# Designing a minibinder against an Anaerosporobacter DUF4358 protein

The site on this DUF4358 domain-containing protein from Anaerosporobacter mixes methionines and other nonpolar side chains with charged groups and exposed backbone. A binder has to cover such a surface without stripping water from polar groups that it cannot pair.

Target sequence: MKRIILLIMMAALLTGCGKKEVTNIKPDDIANRLLKEVTYGGNMDQMNDDMIAILYDVNAEDVSKQIVYCSTDATADEIAVFEATSEDAAKRVEEVVKQRVTDQKASFEGYEPKEVEKLEKAIVKRVGKVVVLSVSNDSDKANEILK

Starting minibinder, 63 residues: SILKFIPQFLNYEERKIFSLIMETYKQGKSEENKKIIDELLEILASTTKSARKAVKLIKKELQ

In silico complex, binder last:
């Protein structure tokens, strides 16, 4: 009896976390927490959808929701939260976001070493259909929010 | 202004061109200044894909 109960409990542990509910956290809530609780080197303003469509390389068909805050003080500070239309679309969005971090490092390289260091600590995270980019002065706090 | 986002999409050399566009724009909308801005935008658009996207936004905002 005790061994059967233990095996059931261990099987529940192995399968009980199969559904990660982090993707139930709405993109607005993630973006708002990153904006309010993390430190940035400049003013953060929200981009509208028309600006995002022009400036970002994300395919509009891959994204059902997007929230982008960028620095208006010529720093690399950024919050981007994309909800993709599928998990496969999220993988494509994640690749585009990773490439953006690489491109940003190249833009600041040799001229703004503080911004390059900030970008080296950038967080790109994909959970289910959600992709998050966080570039800030406090990557430890941003990681804490995104766990 | 939306134009405050543009530097984040440009490399160092492209940002110099952008600064000159903005300085020329602030001097006034003379035909001479319009020609200078158009030439600088053409140069900026020929550098990188990211700069080409930025030029679309600059043109839209400066109209």
């Amino acid at each position: 009896m005790k061994r059967i109960i233990l095996l059931i409990m261990m099987a529940a542990l192995l399968t009980g976390c199969g559904k990660k509910e982090v993707t139930n956290i709405k993109p607005d809530d993630i973006a708002n927490r990153l904006l309010k609780e993390v430190t940035y080197g400049g003013n953060m303003d929200q981009m509208n959808d028309d600006m995002i469509a022009i400036l970002y390389d994300v395919n509009a068909e891959d994204v059902s929701k997007q929230i982008v805050y960028c620095s208006t003080d010529a720093t690399a500070d950024e919050i981007a939260v994309f909800e993709a239309t599928s998990e496969d679309a999220a993988k494509r969005v994640e690749e585009v976001v990773k490439q953006r971090v690489t491109d940003q490092k190249a833009s600041f390289e040799g001229y703004e070493p503080k911004e390059v260091e900030k970008l080296e600590k950038a967080i790109v995270k994909r959970v289910g259909k959600v992709v998050v980019l966080s570039v800030s002065n406090d990557s430890d706090k941003a990681n804490e929010i995104l766990k | 202004s939306i134009l405050k986002f543009i530097p984040q999409f440009l490399n160092y050399e492209e940002r110099k061109i952008f600064s000159l566009i903005m300085e020329t724009y602030k001097q006034g909308k003379s035909e001479e200044n319009k020609k200078i801005i158009d030439e600088l935008l053409e140069i900026l658009a020929s550098t990188t894909k990211s700069a080409r996207k930025a030029v679309k936004l600059i043109k839209k905002e400066l109209q």

All structures and all shifts in binding were computed, and none was checked by experiment. A script chose the swaps and applied them to the current lead, initially the starting design. Target residues are labelled as such, and all others belong to the binder.

## 1. F5K

F5, on helix 1, lay against target D45, M47, M51, C70 and T72. With lysine there, the variant ranked far worse than the starting design. No reliable bound arrangement emerged, probably because a charged amine is costly to bury among methionines.

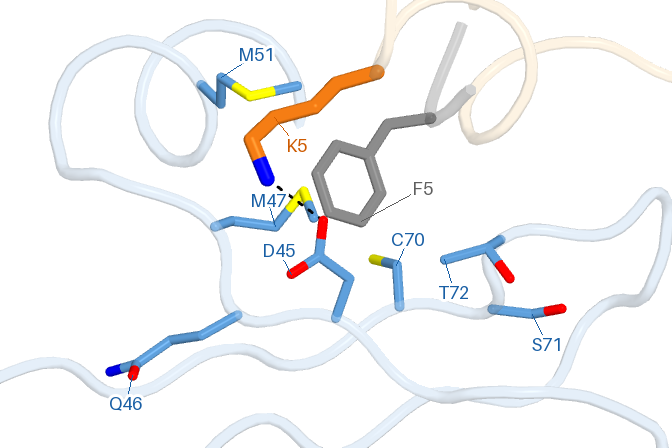
F5K beside target M47, M51 and C70, with the old side chain gray, the new one orange and target residues blue. These views use one predicted model apiece and draw its polar contacts as dashes; the description keeps to bonds found in a majority of the models.

## 2. F5R/K53L

Arginine replaced the same ring, while leucine replaced K53 of helix 4, which touched target I54 and formed a salt bridge with target D57. The pair was computed to be strongly unfavorable. The binder could not be placed with confidence, and charge at position 5 was again a plausible cause.

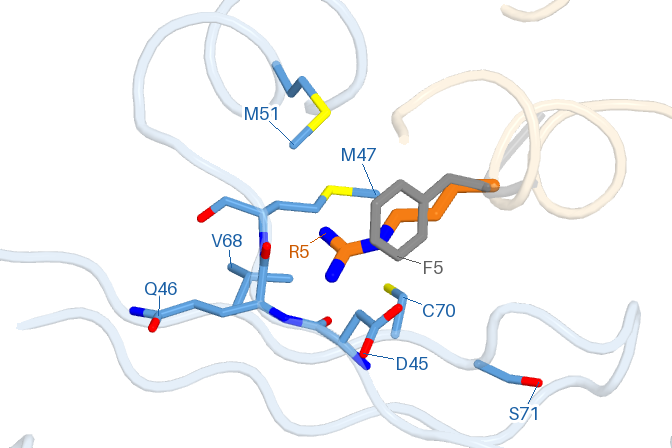
F5R near target D45, M47 and M51, with the variant laid onto the earlier pose.

## 3. E13P

E13, early in helix 2, only grazed target Y111. Proline left the ranking about level and was not kept. P13 and N11 both settled against target Y111, while Q8 lost its hydrogen bond to target R100. These and other small adjustments may have cancelled out.

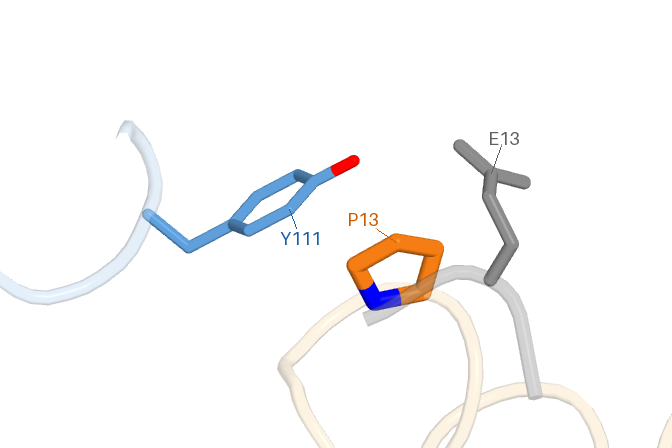
E13P next to target Y111.

## 4. K53L

This variant changed only K53, the neighbor of target I54 and D57. Predicted binding was essentially unchanged, so the starting design remained the lead. Leucine gave up the salt bridge and leaned on target L55, suggesting that the ion pair was dispensable and that F5R caused the loss in variant 2.

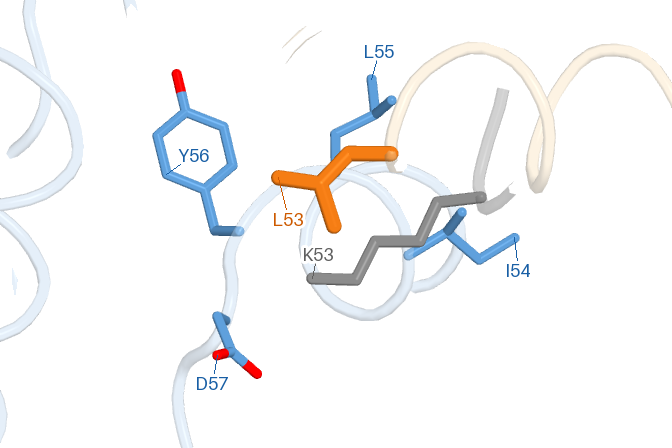
K53L alongside target I54, L55 and D57.

## 5. P7E/Y12W

P7 had no persistent target partner, whereas Y12, on helix 2, rested against target Y111. Swapping both produced a large predicted loss. No dependable complex was modelled, leaving it unclear whether the new acid, the missing proline or the bulkier ring was responsible.

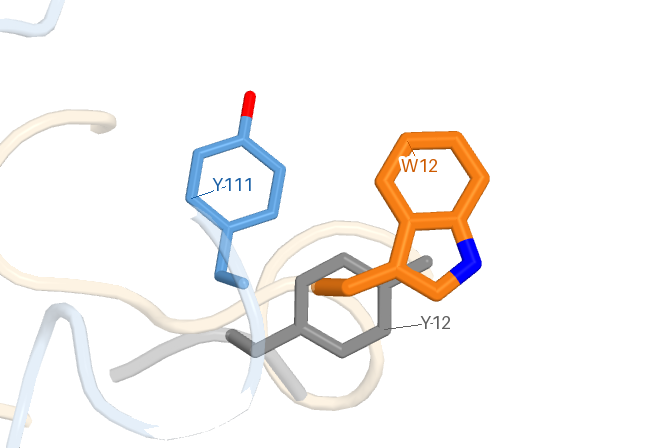
Y12W beside target Y111.

## 6. F5H

Histidine took the place of F5 against target M47, M51 and C70. The variant underperformed badly in silico and had no well-defined binding mode. A flat ring was apparently not enough, perhaps because histidine's polar nitrogens need partners that this patch could not supply.

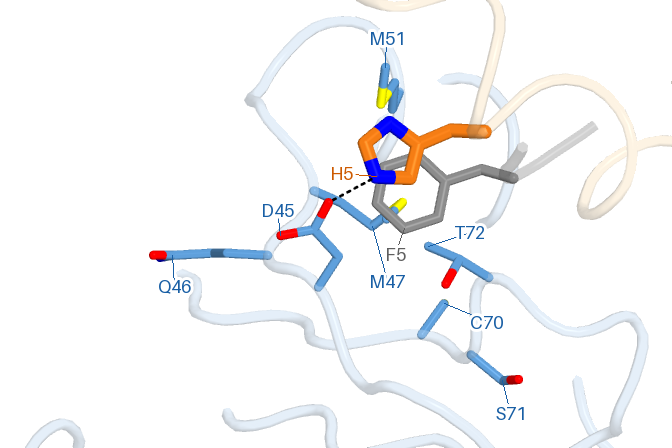
F5H among target M47, M51, C70 and T72.

## 7. K49N

K49, on helix 4, formed a salt bridge with target D57. Asparagine was expected to enhance affinity, and this variant became the current lead. N49 touched and hydrogen-bonded to target D103 instead. N11 gained a hydrogen bond to the backbone of target S107, while Y12 eased away from target Y111. A short, neutral amide may have allowed the binder to sit more comfortably.

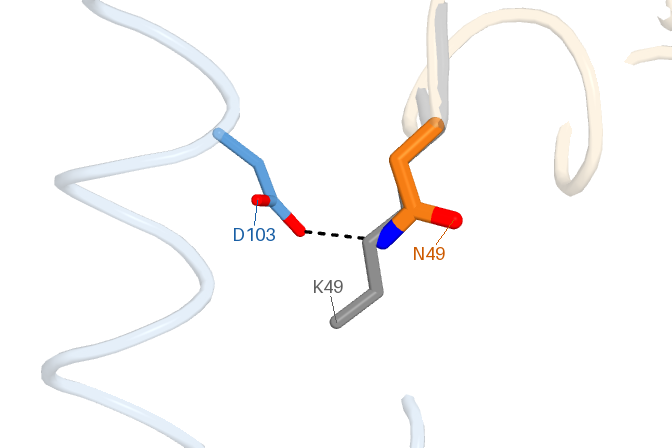
K49N and target D103, with the old binder laid onto the new pose.

## 8. F5L/Y12K

In the new lead, F5 covered its original patch plus target Q46, and Y12 just brushed target Y111 and E112. The double swap ranked worse and was dropped. L5 retained all of the ring's partners except target Q46, but K12 found no lasting contact despite the nearby acid. Either swap could have contributed.

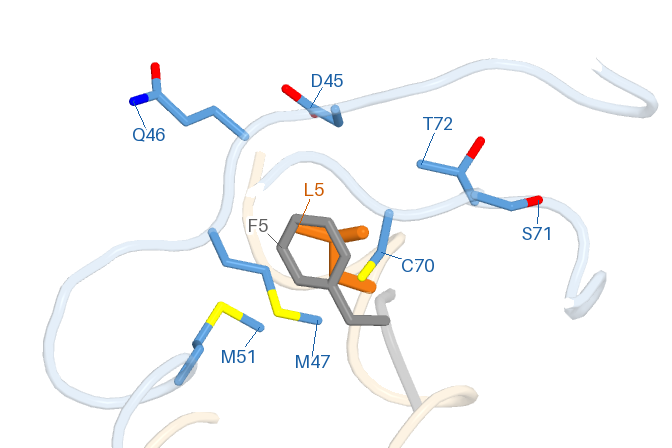
F5L facing target Q46, M47, M51 and C70.

## 9. T24V/E31P

Neither T24 on helix 2 nor E31 on helix 3 consistently touched the target. Their replacement was computed to be roughly neutral, and the current lead stood. Valine and proline also stayed clear of the interface, which probably explains the indifference.

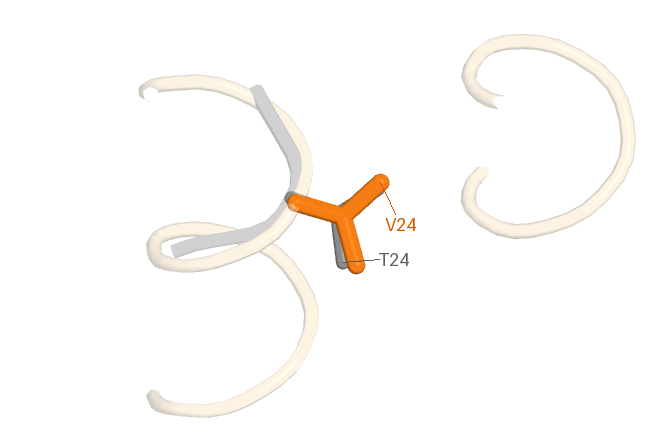
T24V, with no target residue close enough to be drawn.

## 10. Y12A/A54E

Y12 skimmed target Y111 and E112, and A54, on helix 4, made glancing contact with target L55. Together the swaps were expected to reduce affinity sharply. No trustworthy arrangement was found. An acid beside target L55 could be costly, as could removal of the tyrosine ring, but the effects were not separated.

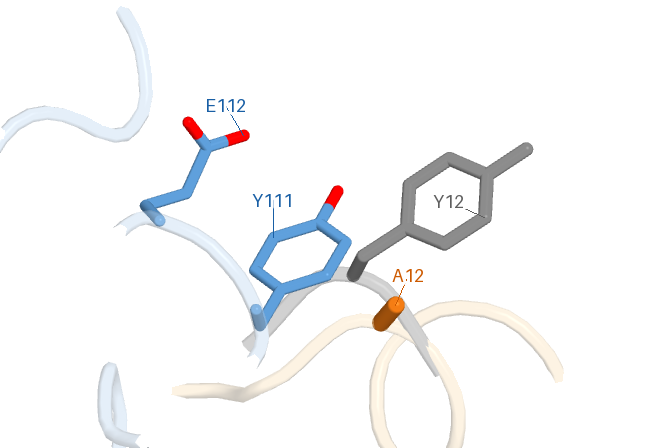
Y12A near target Y111 and E112.

## 11. F5E/Q8P

F5 occupied the methionine patch, while Q8 touched target C70 and hydrogen-bonded to target R100 and the backbone of target A76 and D77. This variant fell far below the current lead in the ranking. Its placement was uncertain. Glutamate presumably resisted burial, and proline both removed the side-chain amide and risked distorting helix 1.

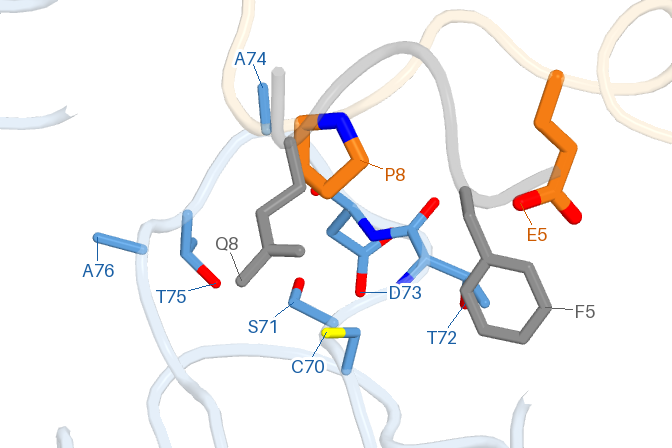
Q8P and F5E near target C70, T72 and A76, with the variant laid onto the earlier pose.

## 12. F5L/S50K

Leucine again replaced F5 on the methionine patch, now alongside a swap of S50, a helix 4 residue in faint contact with target D103, Q104 and S107. The result was a large predicted gain, making F5L/K49N/S50K the current lead.

The binder shifted on the target. L5 held target D45, M47, M51, C70 and T72, and K50 lay against target I54, although close to the like charge of target R100. Q8 gained contact with target M47 and hydrogen bonds to the backbone of target S71 and T75. The new seating may explain the gain. F5L had also appeared in a losing variant and S50K was never tried alone, so neither can take sole credit.

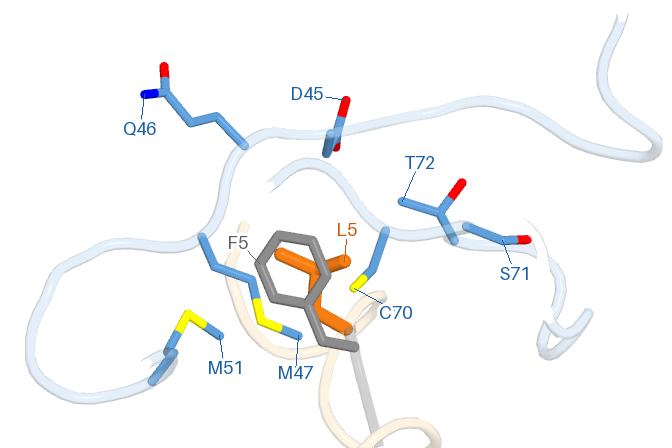
F5L against target D45, M47, M51, C70 and T72.

## 13. Y12L/L57A

In this lead, Y12 contacted target Y111, and L57, on helix 4, met target I54. The two swaps were computed to be highly unfavorable. L12 still reached target Y111, but A57 had no steady partner, and R15 lost its hydrogen bond to the backbone of target A74. Reduced nonpolar cover of target I54 was one likely contributor.

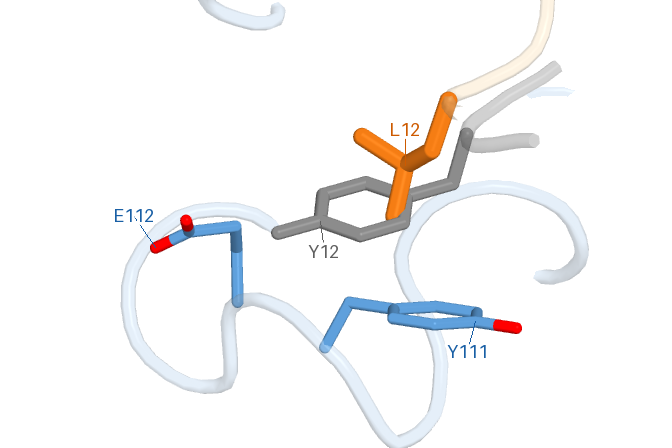
Y12L beside target Y111 and E112.

## 14. R15D/K53R

R15, on helix 2, hydrogen-bonded to the backbone of target A74, and K53 rested on target I54. A steep predicted loss followed their replacement, with no convincing complex. Aspartate cannot donate arginine's hydrogen bond and reverses its charge, making it a likelier culprit than the conservative K53R.

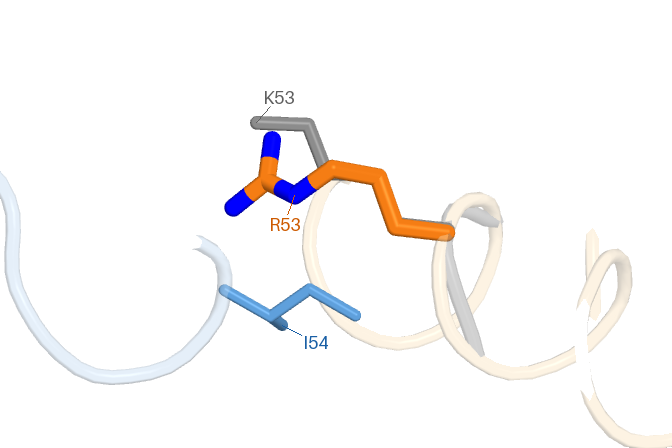
K53R by target I54, with the variant laid onto the earlier pose.

## 15. L5Y/F9A

L5 filled the methionine patch, and F9, a helical turn away, spanned target M47, M51, I54 and L55. The variant ranked far worse. Y5 hydrogen-bonded to target D45 but no longer reached target C70, and A9 scarcely met the surface. New polar contacts, including a salt bridge from K4 to target D45, apparently could not repay the lost packing.

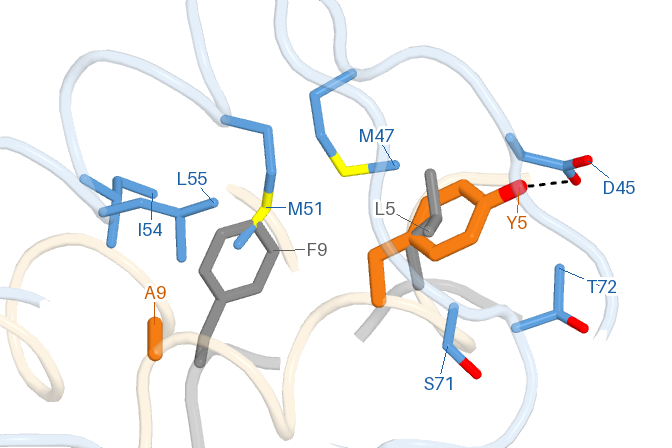
L5Y and F9A with target D45, M47, M51, I54 and L55.

## 16. Q8P/Y12V

Q8 touched target M47 and C70 and bonded to the backbone of target S71 and T75, while Y12 met target Y111. In silico, the pair greatly underperformed the current lead. P8 kept the packing but lost the hydrogen bonds. V12 still touched target Y111, and its backbone bonded to target S107. Loss of the glutamine amide was a reasonable explanation, though valine may also have mattered.

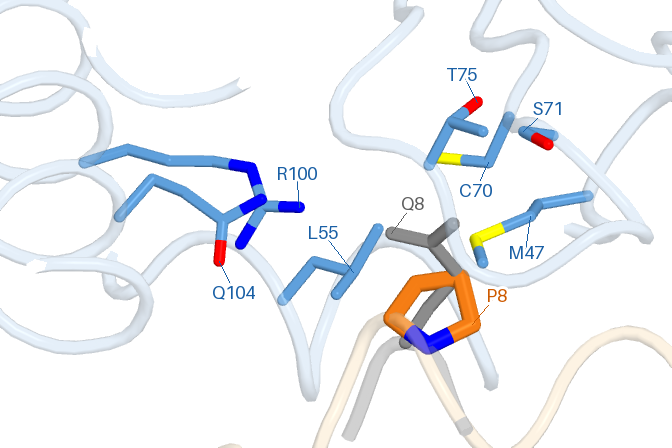
Q8P near target M47, C70, S71 and T75.

## 17. F9V

Valine replaced F9, the ring stretching across target M47, M51, I54 and L55. This single swap was expected to reduce affinity. V9 retained target I54 and L55 but lost the methionines, suggesting that the position needs enough reach to bridge both parts of the nonpolar surface.

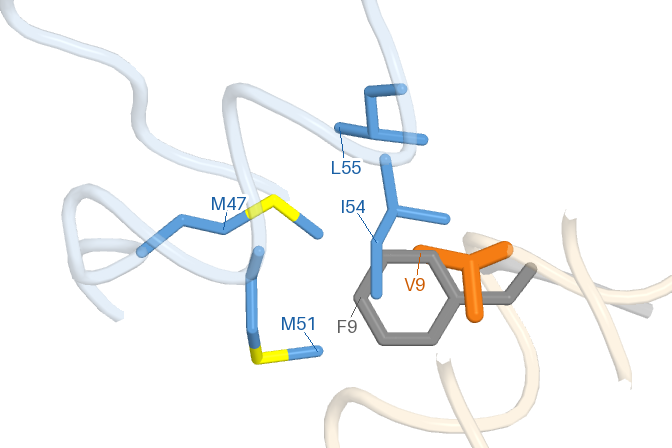
F9V opposite target M47, M51, I54 and L55.

## 18. Q8R/L10A

Q8 was tucked against target M47, C70 and the neighboring backbone, whereas L10, in a loop, had no regular target contact. Changing both brought a large predicted loss, and no bound position could be assigned reliably. Arginine may have been too long for the space, or alanine may have loosened the binder's own fold.

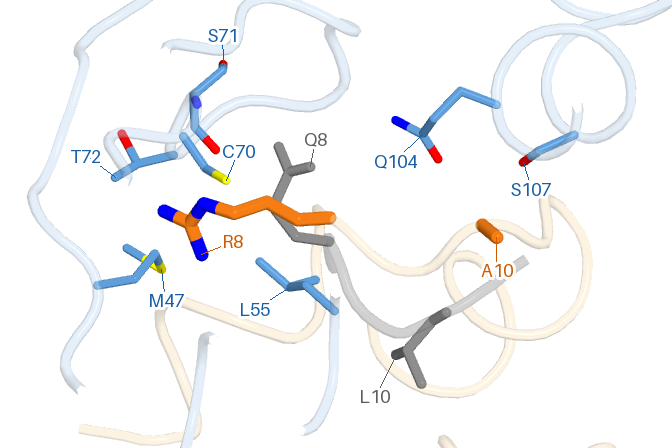
Q8R and L10A with target M47, C70, S71 and S107.

## What this target wants from a binder

The best design was variant 12, carrying F5L/K49N/S50K, which ranked far better than the start and had a confidently predicted interface.

Final sequence: SILKLIPQFLNYEERKIFSLIMETYKQGKSEENKKIIDELLEILASTTNKARKAVKLIKKELQ

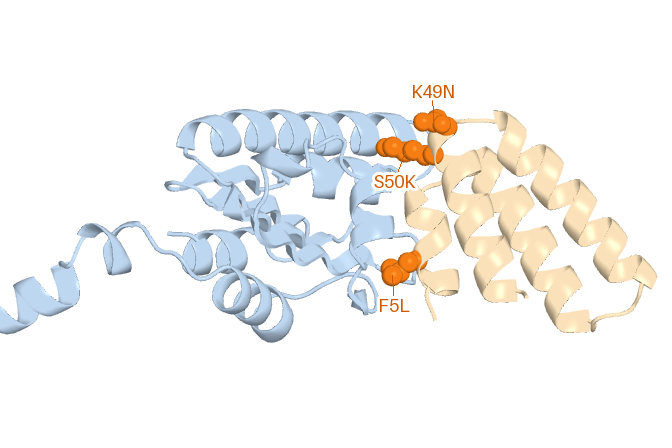
The final complex, with the target pale blue, the binder pale orange and side chains that differ from the start as orange spheres.

The predictions favored nonpolar cover of target M47, M51, I54, L55 and C70. Position 5 suited leucine, in the company of K50, or phenylalanine. Position 9 needed the reach of phenylalanine, and glutamine at position 8 combined packing with hydrogen bonds to the target backbone.

On helix 4, asparagine was preferred to lysine at position 49, while the hydrocarbon portions of K50, K53 and L57 gathered around target I54. Y12 against target Y111 and R15 at the backbone of target A74 also looked worth keeping, although positions 8, 12, 15, 50 and 57 were changed only in pairs.

The predictions argued against charged or polar side chains at position 5 and smaller ones at position 9. More tentatively, they disfavored proline or arginine at 8, acids at 15 or 54, and trimming L57.